# Mutating a minibinder against a DUF924 domain-containing protein

The target is a DUF924 domain-containing protein from Betaproteobacteria.

Target sequence: MNPDDVLSFWFGEQREVRAEWFRKDAEFDTQISTKFLATVEAAAQGELNHWLETPLHSLAYIILLDQFPRNIFRNSARSFAYDHLALQAAKNMIHAGLNTQLQTLEQLFIYLPLEHSENLADQELTLSLMSQWQNEPQLQGFYDYAVKHHAVIQRFGRFPHRNALLGRSSTAEELSYLTLPGSGF

Starting binder sequence: MLEKLRDAIDAWGADDTKKNRKAIIKTLRKNAKALEKIAIADGSLNARVDLKDLRKHMKKLRKLDVDDPNGIANLALESIRITHSVLEGMKPF

The predicted pose of the binder on its target:
Amino acid sequence: MNPDDVLSFWFGEQREVRAEWFRKDAEFDTQISTKFLATVEAAAQGELNHWLETPLHSLAYIILLDQFPRNIFRNSARSFAYDHLALQAAKNMIHAGLNTQLQTLEQLFIYLPLEHSENLADQELTLSLMSQWQNEPQLQGFYDYAVKHHAVIQRFGRFPHRNALLGRSSTAEELSYLTLPGSGF
Amino acid sequence: MLEKLRDAIDAWGADDTKKNRKAIIKTLRKNAKALEKIAIADGSLNARVDLKDLRKHMKKLRKLDVDDPNGIANLALESIRITHSVLEGMKPF
Repeated sequence: MNPDDVLSFWFGEQREVRAEWFRKDAEFDTQISTKFLATVEAAAQGELNHWLETPLHSLAYIILLDQFPRNIFRNSARSFAYDHLALQAAKNMIHAGLNTQLQTLEQLFIYLPLEHSENLADQELTLSLMSQWQNEPQLQGFYDYAVKHHAVIQRFGRFPHRNALLGRSSTAEELSYLTLPGSGF
Repeated sequence: MLEKLRDAIDAWGADDTKKNRKAIIKTLRKNAKALEKIAIADGSLNARVDLKDLRKHMKKLRKLDVDDPNGIANLALESIRITHSVLEGMKPF
């Protein structure tokens, strides 16, 4: 699979917000696993670093390593195994200003690796980058989720929902928080 | 179902007693049975995936020892995750 295969699959023909991005969908998960598992593994082994040569192909690389593992490896630590690669690629694009060449929905997926980081500075950068969306009715939801992620890292220093998968002991305060509606984002 | 679990977790967090541990375990087992009924009635592909996950969880709950606080915390977290998956259908974290 090449970068355009990733982009065509993820954004679809209409290039609008898709429910499957934010809702569990077993058929969508199966499609991703069937089509892209081998490509995810190739990227994880460093075989796809040439994708990082252009902004659009870097976006495909980031989606491949930040989003697809979450669909393929649900309820496994493997969901997060390649986050560090996607995060570094996203930071490199942002520091070079290359994110500004991309469309708003494309920018969302550049910023999500930072939103997924347990580092408070990465969370603060996400809020700064998404701040222009807070007053846009169609985009404010993305900003609101970034605010919620930041609050969790600010409060706990980590995402409590990952604790069991990562072999980390949860506190009662973390467990109590997770019982609240929407705490799983 | 998560409100009662939260009450049990909060009580346990305030005072780690055998009584409070038993209350969590009882709530986890009750919630798992309720979730199983919901997932079976749904019948969708998503619900079938959830049901497989839930049945593994129920097997662990049968073996849960009141003298294993880390096991209680791990299964409470797992129960919370499965509850959100079954009732809300949201993409997990």

All structures and binding effects described here are inferred by computation, not observed in experiments.

## Trial 1: N70Q/K91R

With N70Q/K91R, the binder is predicted to hold the target more avidly than the starting design does. On binder helix 4, the longer Q70 hydrogen bonds to target S169, which asparagine only grazes. In the binder's C-terminal loop, K91 simply lies against target F22 and R23. Arginine keeps those contacts, adds W21, and hydrogen bonds to the target backbone at W21, F22 and Q67 and to the side chains of Q67 and N71.

Guanidinium can donate hydrogen bonds in several directions, which probably outweighs the nearby positive charge of target R74, though this trial cannot divide the credit. Both mutations carry forward.

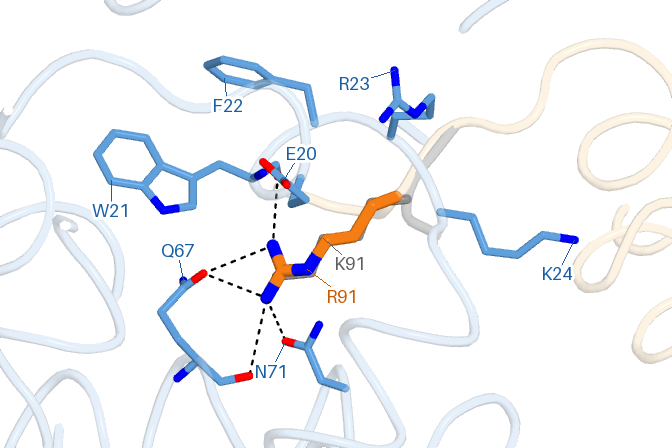
K91R among target W21, F22, R23, Q67 and N71, with the old side chain in gray, the new one in orange and target residues in blue. Only one of the repeated predictions is pictured each time, with dashes for its possible hydrogen bonds; some don't hold up in repeat predictions, and the text doesn't count them.

## Trial 2: D50W

Relative to the running best, D50W greatly weakens the modelled association. D50, on binder helix 3, forms a salt bridge with target K24, whereas tryptophan finds no stable partner. The pose shifts, binder N46 lets go of target K24, and binder L45 leaves target A26. Trading the charge for a bulky ring seems to unseat this helix, so D50 stays.

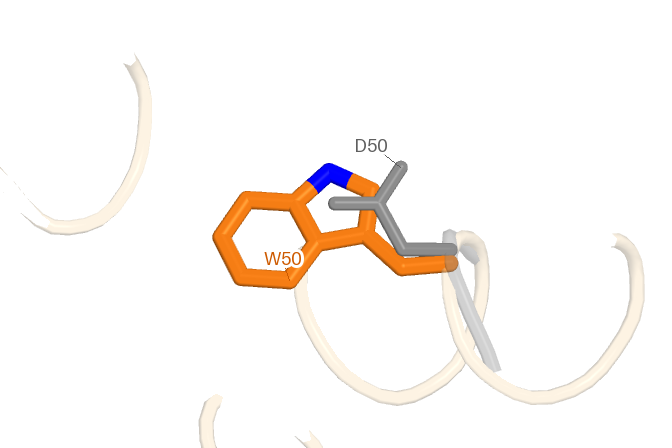
D50W, with the old binder superimposed on the new pose.

## Trial 3: I9V/Q70M

In the predictions, I9V/Q70M appears to compromise binding severely. I9, on binder helix 1, spans target A172, L175 and S176, but the shorter valine reaches only L175. Methionine at binder position 70 gives up the hydrogen bond to target S169. Either loss could contribute, and neither mutation is kept.

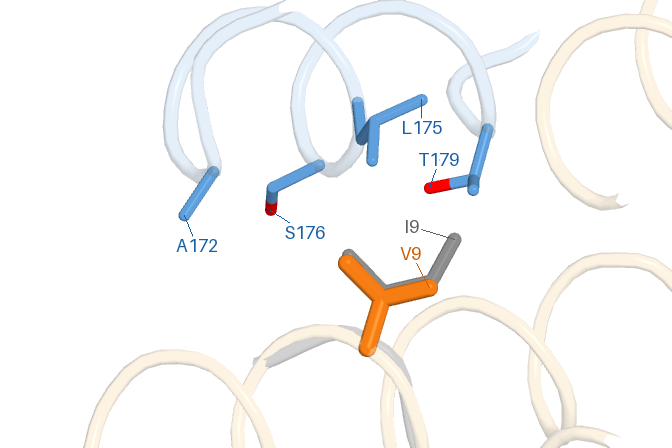
I9V beside target A172, L175, S176 and T179.

## Trial 4: V49D/R91K

With V49D/R91K, the binder is expected to bind less avidly. On binder helix 3, V49 only brushes target A26, while aspartate gains a salt bridge to target K24. Back at lysine, however, binder position 91 loses its hydrogen-bond network, and binder S85 also loses its bond to target K24. The new salt bridge apparently cannot cover these losses, and the pair is dropped.

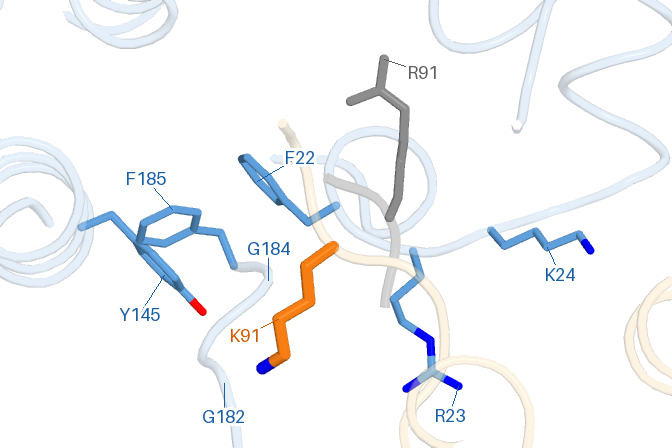
R91K near target F22, R23, K24 and G184.

## Trial 5: E88K/M90S

Against the running best, E88K/M90S sharply weakens the computed association. Both binder loop residues are peripheral: E88 skims target P181 and G182, and M90 skims target F22, K24 and Y145. Lysine makes no lasting contact, serine stays marginal, and binder R91 no longer rests against target W21. These small changes do not readily explain so large an effect. E88 and M90 remain.

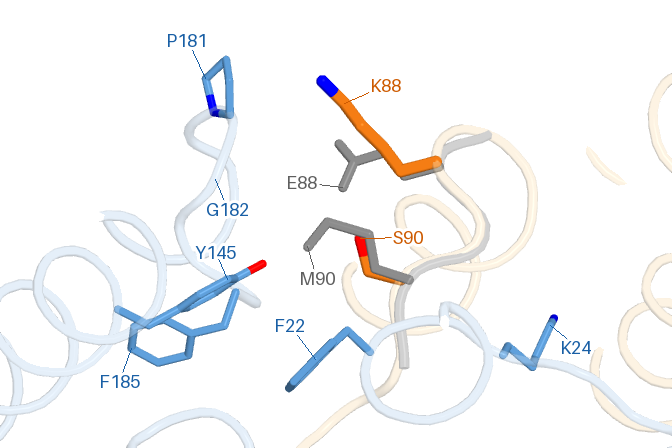
E88K and M90S with target F22, K24, Y145, P181, G182 and F185.

## Trial 6: L77A/H84R

As modelled, L77A/H84R appears to boost binding. Both sites lie on binder helix 4. H84 hydrogen bonds to the target backbone at L178, and arginine extends this to T179 and L180, as suits a long donor facing a run of carbonyls. A77 largely gives up leucine's contacts with target N163, A164 and L175, while binder R81 settles against target L165 and helix 1 loses some contact.

The added hydrogen bonds are a plausible source of the gain, but neither mutation is tested alone. Both join the running best.

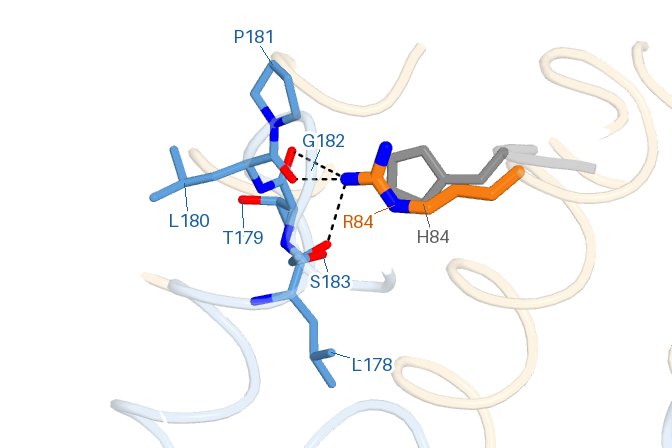
H84R alongside target L178, T179, L180 and P181.

## Trial 7: L45R/M90Y

With L45R/M90Y, the predicted grip on the target loosens. On binder helix 3, arginine retains leucine's contacts with target A26 and E27, adding a salt bridge to E27 and a hydrogen bond to T30. In the loop, Y90 lies against target G184 and F185, whereas methionine hardly engages. Binder R91 fits less closely against target N71, but the contacts mostly look like gains and leave the result unexplained. The pair is set aside.

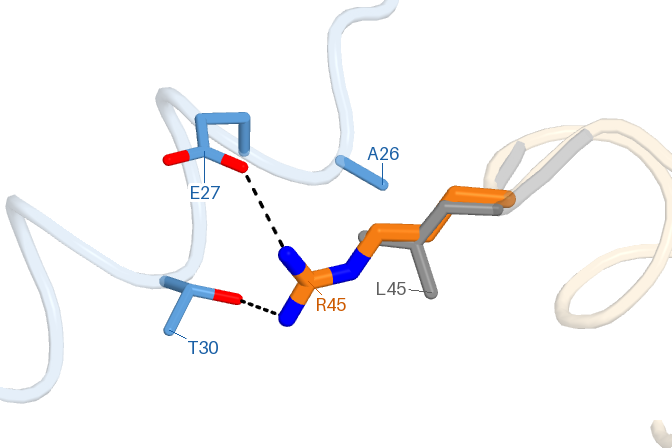
L45R next to target A26, E27 and T30.

## Trial 8: A77G/F93Y

Relative to the running best, A77G/F93Y leaves the predicted association about the same. Glycine, like alanine, only skirts target A164 and L175. At the binder's C-terminus, F93 sits among target F22, L108, L112 and F142. Tyrosine keeps F22 and L112, exchanges the others for the more polar Y145 and H149, and loses a backbone hydrogen bond to target R70. This may be an even trade, and neither mutation is adopted.

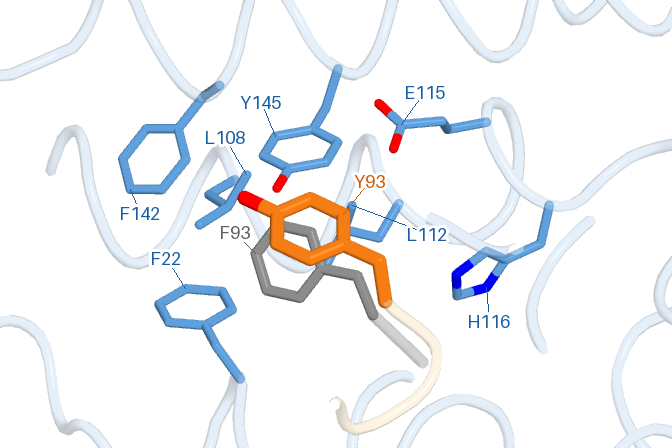
F93Y among target F22, L108, L112, H116, F142 and Y145.

## Trial 9: R91D

By the calculations, R91D appears to compromise binding. Aspartate turns the like-charge encounter with target R74 into a salt bridge and still touches R23, but it forfeits the hydrogen bonds to target W21, F22, Q67 and N71. Binder F93 also leaves target F142. This single mutation suggests that arginine's network is worth more than matching the neighbouring charge. R91 stays.

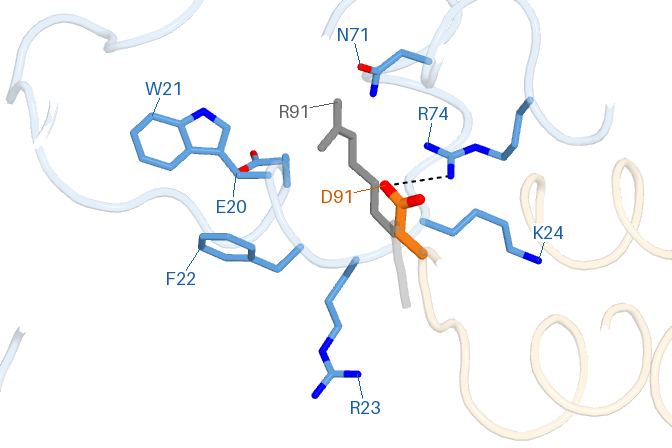
R91D with target W21, F22, R23, N71 and R74.

## Trial 10: D10H

With D10H, the binder is expected to bind much as before. On binder helix 1, aspartate and histidine both hydrogen bond to target S176. A serine hydroxyl can donate or accept, so the site probably has no particular need for a negative charge. The running best keeps D10.

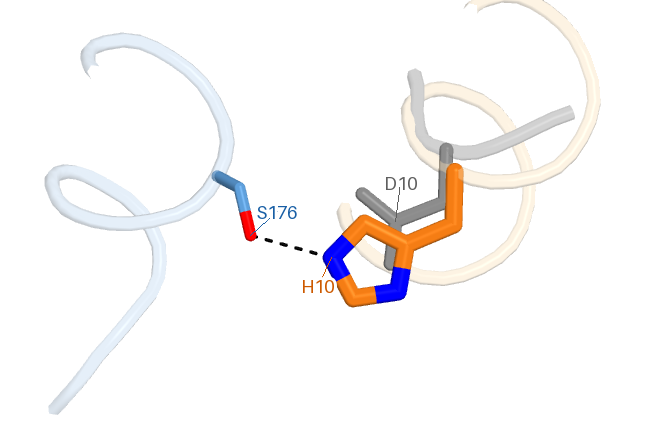
D10H opposite target S176.

## Trial 11: R91E

Compared with the running best, R91E weakens the modelled association. Glutamate loses arginine's hydrogen bonds and makes only glancing contact with target K24, R74 and F185, without the salt bridge that aspartate forms. Binder F93 also loses its hold on target H116 and F142. With lysine and both acids faring worse, the guanidinium group looks more important than charge alone, and R91 is retained.

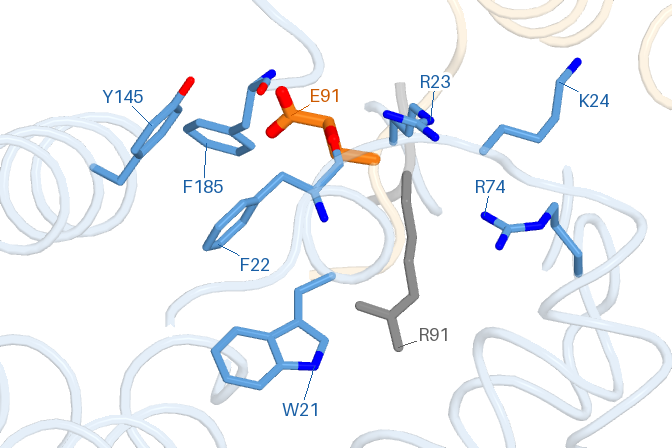
R91E near target W21, F22, K24, R74 and F185.

## Trial 12: A77P

In the model, A77P appears to impair binding badly. Proline actually sits more closely against target L175 and L178 than alanine does, so the contacts do not account for the drop. The likelier cause is within binder helix 4, where proline would remove a backbone hydrogen bond and could distort the segment carrying I80, R81 and R84. A77 stays.

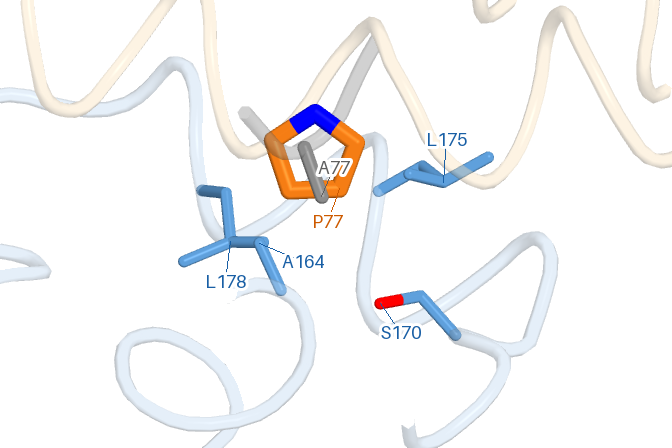
A77P facing target A164, S170, L175 and L178.

## Trial 13: R84Y/V86I

With R84Y/V86I, predicted binding is essentially unchanged. On binder helix 4, tyrosine hydrogen bonds to the same target backbone stretch as arginine, L178 to L180, and also leans on P181. Binder I86, like valine, scarcely reaches target K24. Position 84 therefore seems to need reach and a donor more than a positive charge. The pair is not carried forward.

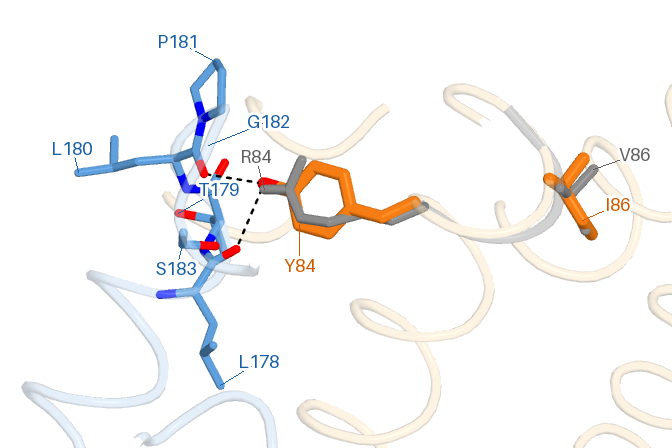
R84Y and V86I, with the target segment from L178 to S183.

## Trial 14: A73I/R81Q

Relative to the running best, A73I/R81Q weakens the computed association. On binder helix 4, isoleucine makes fuller contact with target S170 and L175 than alanine does. Glutamine preserves R81's hydrogen bond to target N75 but loses the contact with L165. The shorter, neutral side chain may be responsible, though the added bulk at 73 cannot be excluded. Both mutations are discarded.

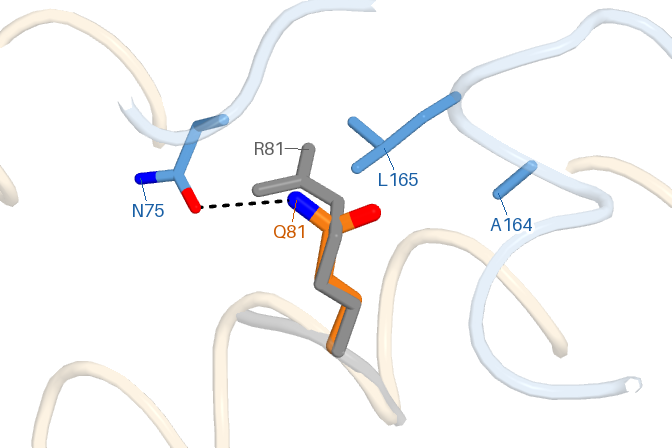
R81Q beside target N75, A164 and L165.

## Trial 15: R81Y

Going by the predictions, R81Y appears to reduce binding. Tyrosine maintains both the hydrogen bond to target N75 and the contact with L165, so the local contacts offer little explanation. Farther away, binder R91 eases off target N71 and binder F93 leaves target F142. Arginine's charge or flexibility may matter, which would also fit the glutamine result. R81 remains.

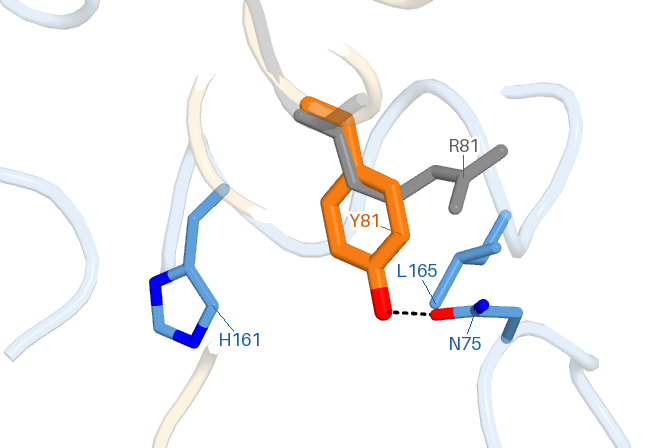
R81Y with target N75, H161 and L165.

## Trial 16: Q70H/F93S

With Q70H/F93S, the binder is predicted to bind about as well as before. Histidine at binder position 70 loses the hydrogen bond to target S169. Serine abandons phenylalanine's hydrophobic contacts and instead hydrogen bonds to target H149 and, through its backbone, R162. The terminus seems able to find a polar alternative, and neither Q70 nor an aromatic ring at 93 looks indispensable. The running best is unchanged.

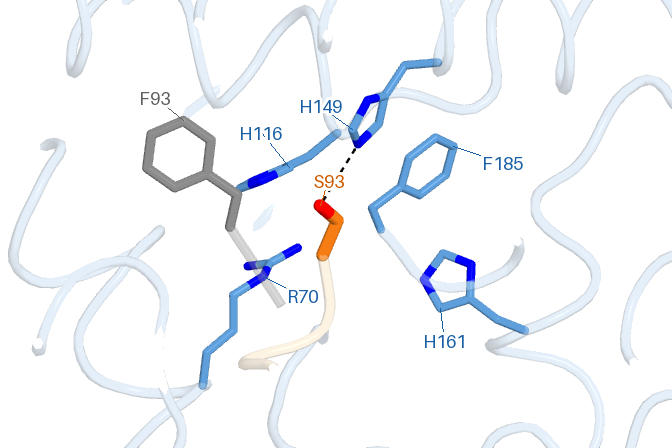
F93S near target R70, H116, H149 and H161, with the old binder superimposed on the new pose.

## Trial 17: F93L

Against the running best, F93L strengthens the predicted association. The binder's terminal leucine keeps contact with target F22, L112 and F142 and exchanges L108 for W21. Its backbone still hydrogen bonds to target H116, with Q67 replacing R70 as a partner. A smaller, branched hydrophobic side chain may seat the terminus more comfortably than a flat ring. F93L is kept.

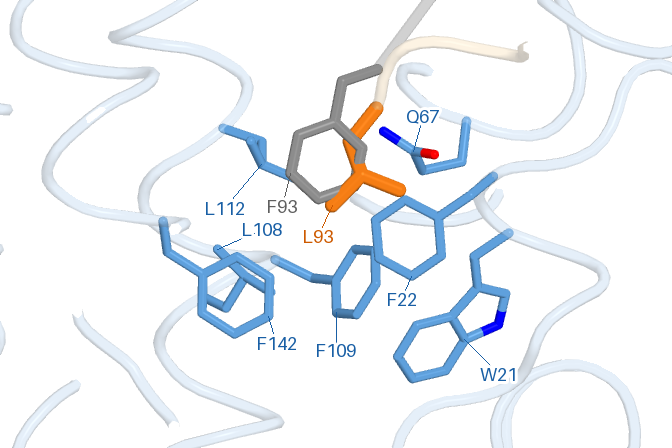
F93L among target W21, F22, Q67, L108, L112 and F142.

## The design with N70Q/L77A/H84R/K91R/F93L

The best design overall combines the mutations of trials 1, 6 and 17. It is predicted to bind far better than the starting design, and its interface is modelled with confidence.

Final binder sequence: MLEKLRDAIDAWGADDTKKNRKAIIKTLRKNAKALEKIAIADGSLNARVDLKDLRKHMKKLRKLDVDDPQGIANLAAESIRITRSVLEGMRPL

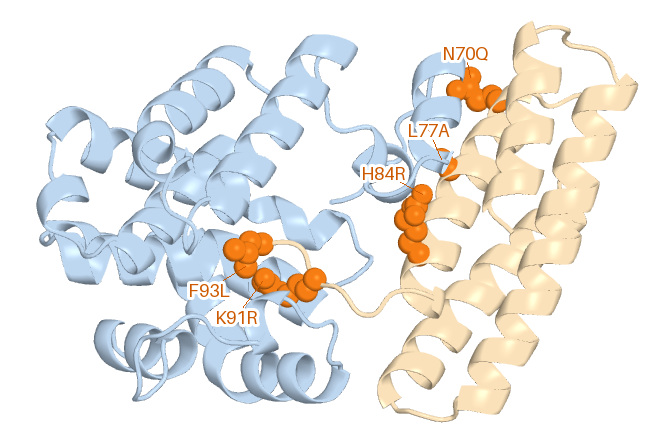
The whole final complex, with the target in pale blue, the binder in pale orange and side chains that differ from the start as orange spheres.

## What this target wants from a binder

The predictions most clearly favor arginine at binder position 91, hydrogen bonding to target W21, F22, Q67 and N71. Beside it, they prefer leucine at 93, against target W21, F22, L112 and F142, although that position tolerates some variety.

On binder helix 4, they favor a long donor at 84, arginine or tyrosine, for the target backbone from L178 to L180, and arginine at 81 against target N75 and L165. A small residue suffices at 77, and glutamine at 70 supplies an apparently dispensable bond to target S169. On helix 3, they favor aspartate at 50, which holds target K24 together with binder N46. On helix 1, isoleucine is the safer choice at 9, though valine is tried only in a pair, and either aspartate or histidine serves at 10.

The predictions disfavor acids or lysine at binder position 91, tryptophan at 50, proline at 77, tyrosine at 81, and the pairs E88K/M90S, L45R/M90Y and A73I/R81Q. Extra contacts alone are a poor guide: the new salt bridges at 45, 49 and 91 all come in designs predicted to bind less well.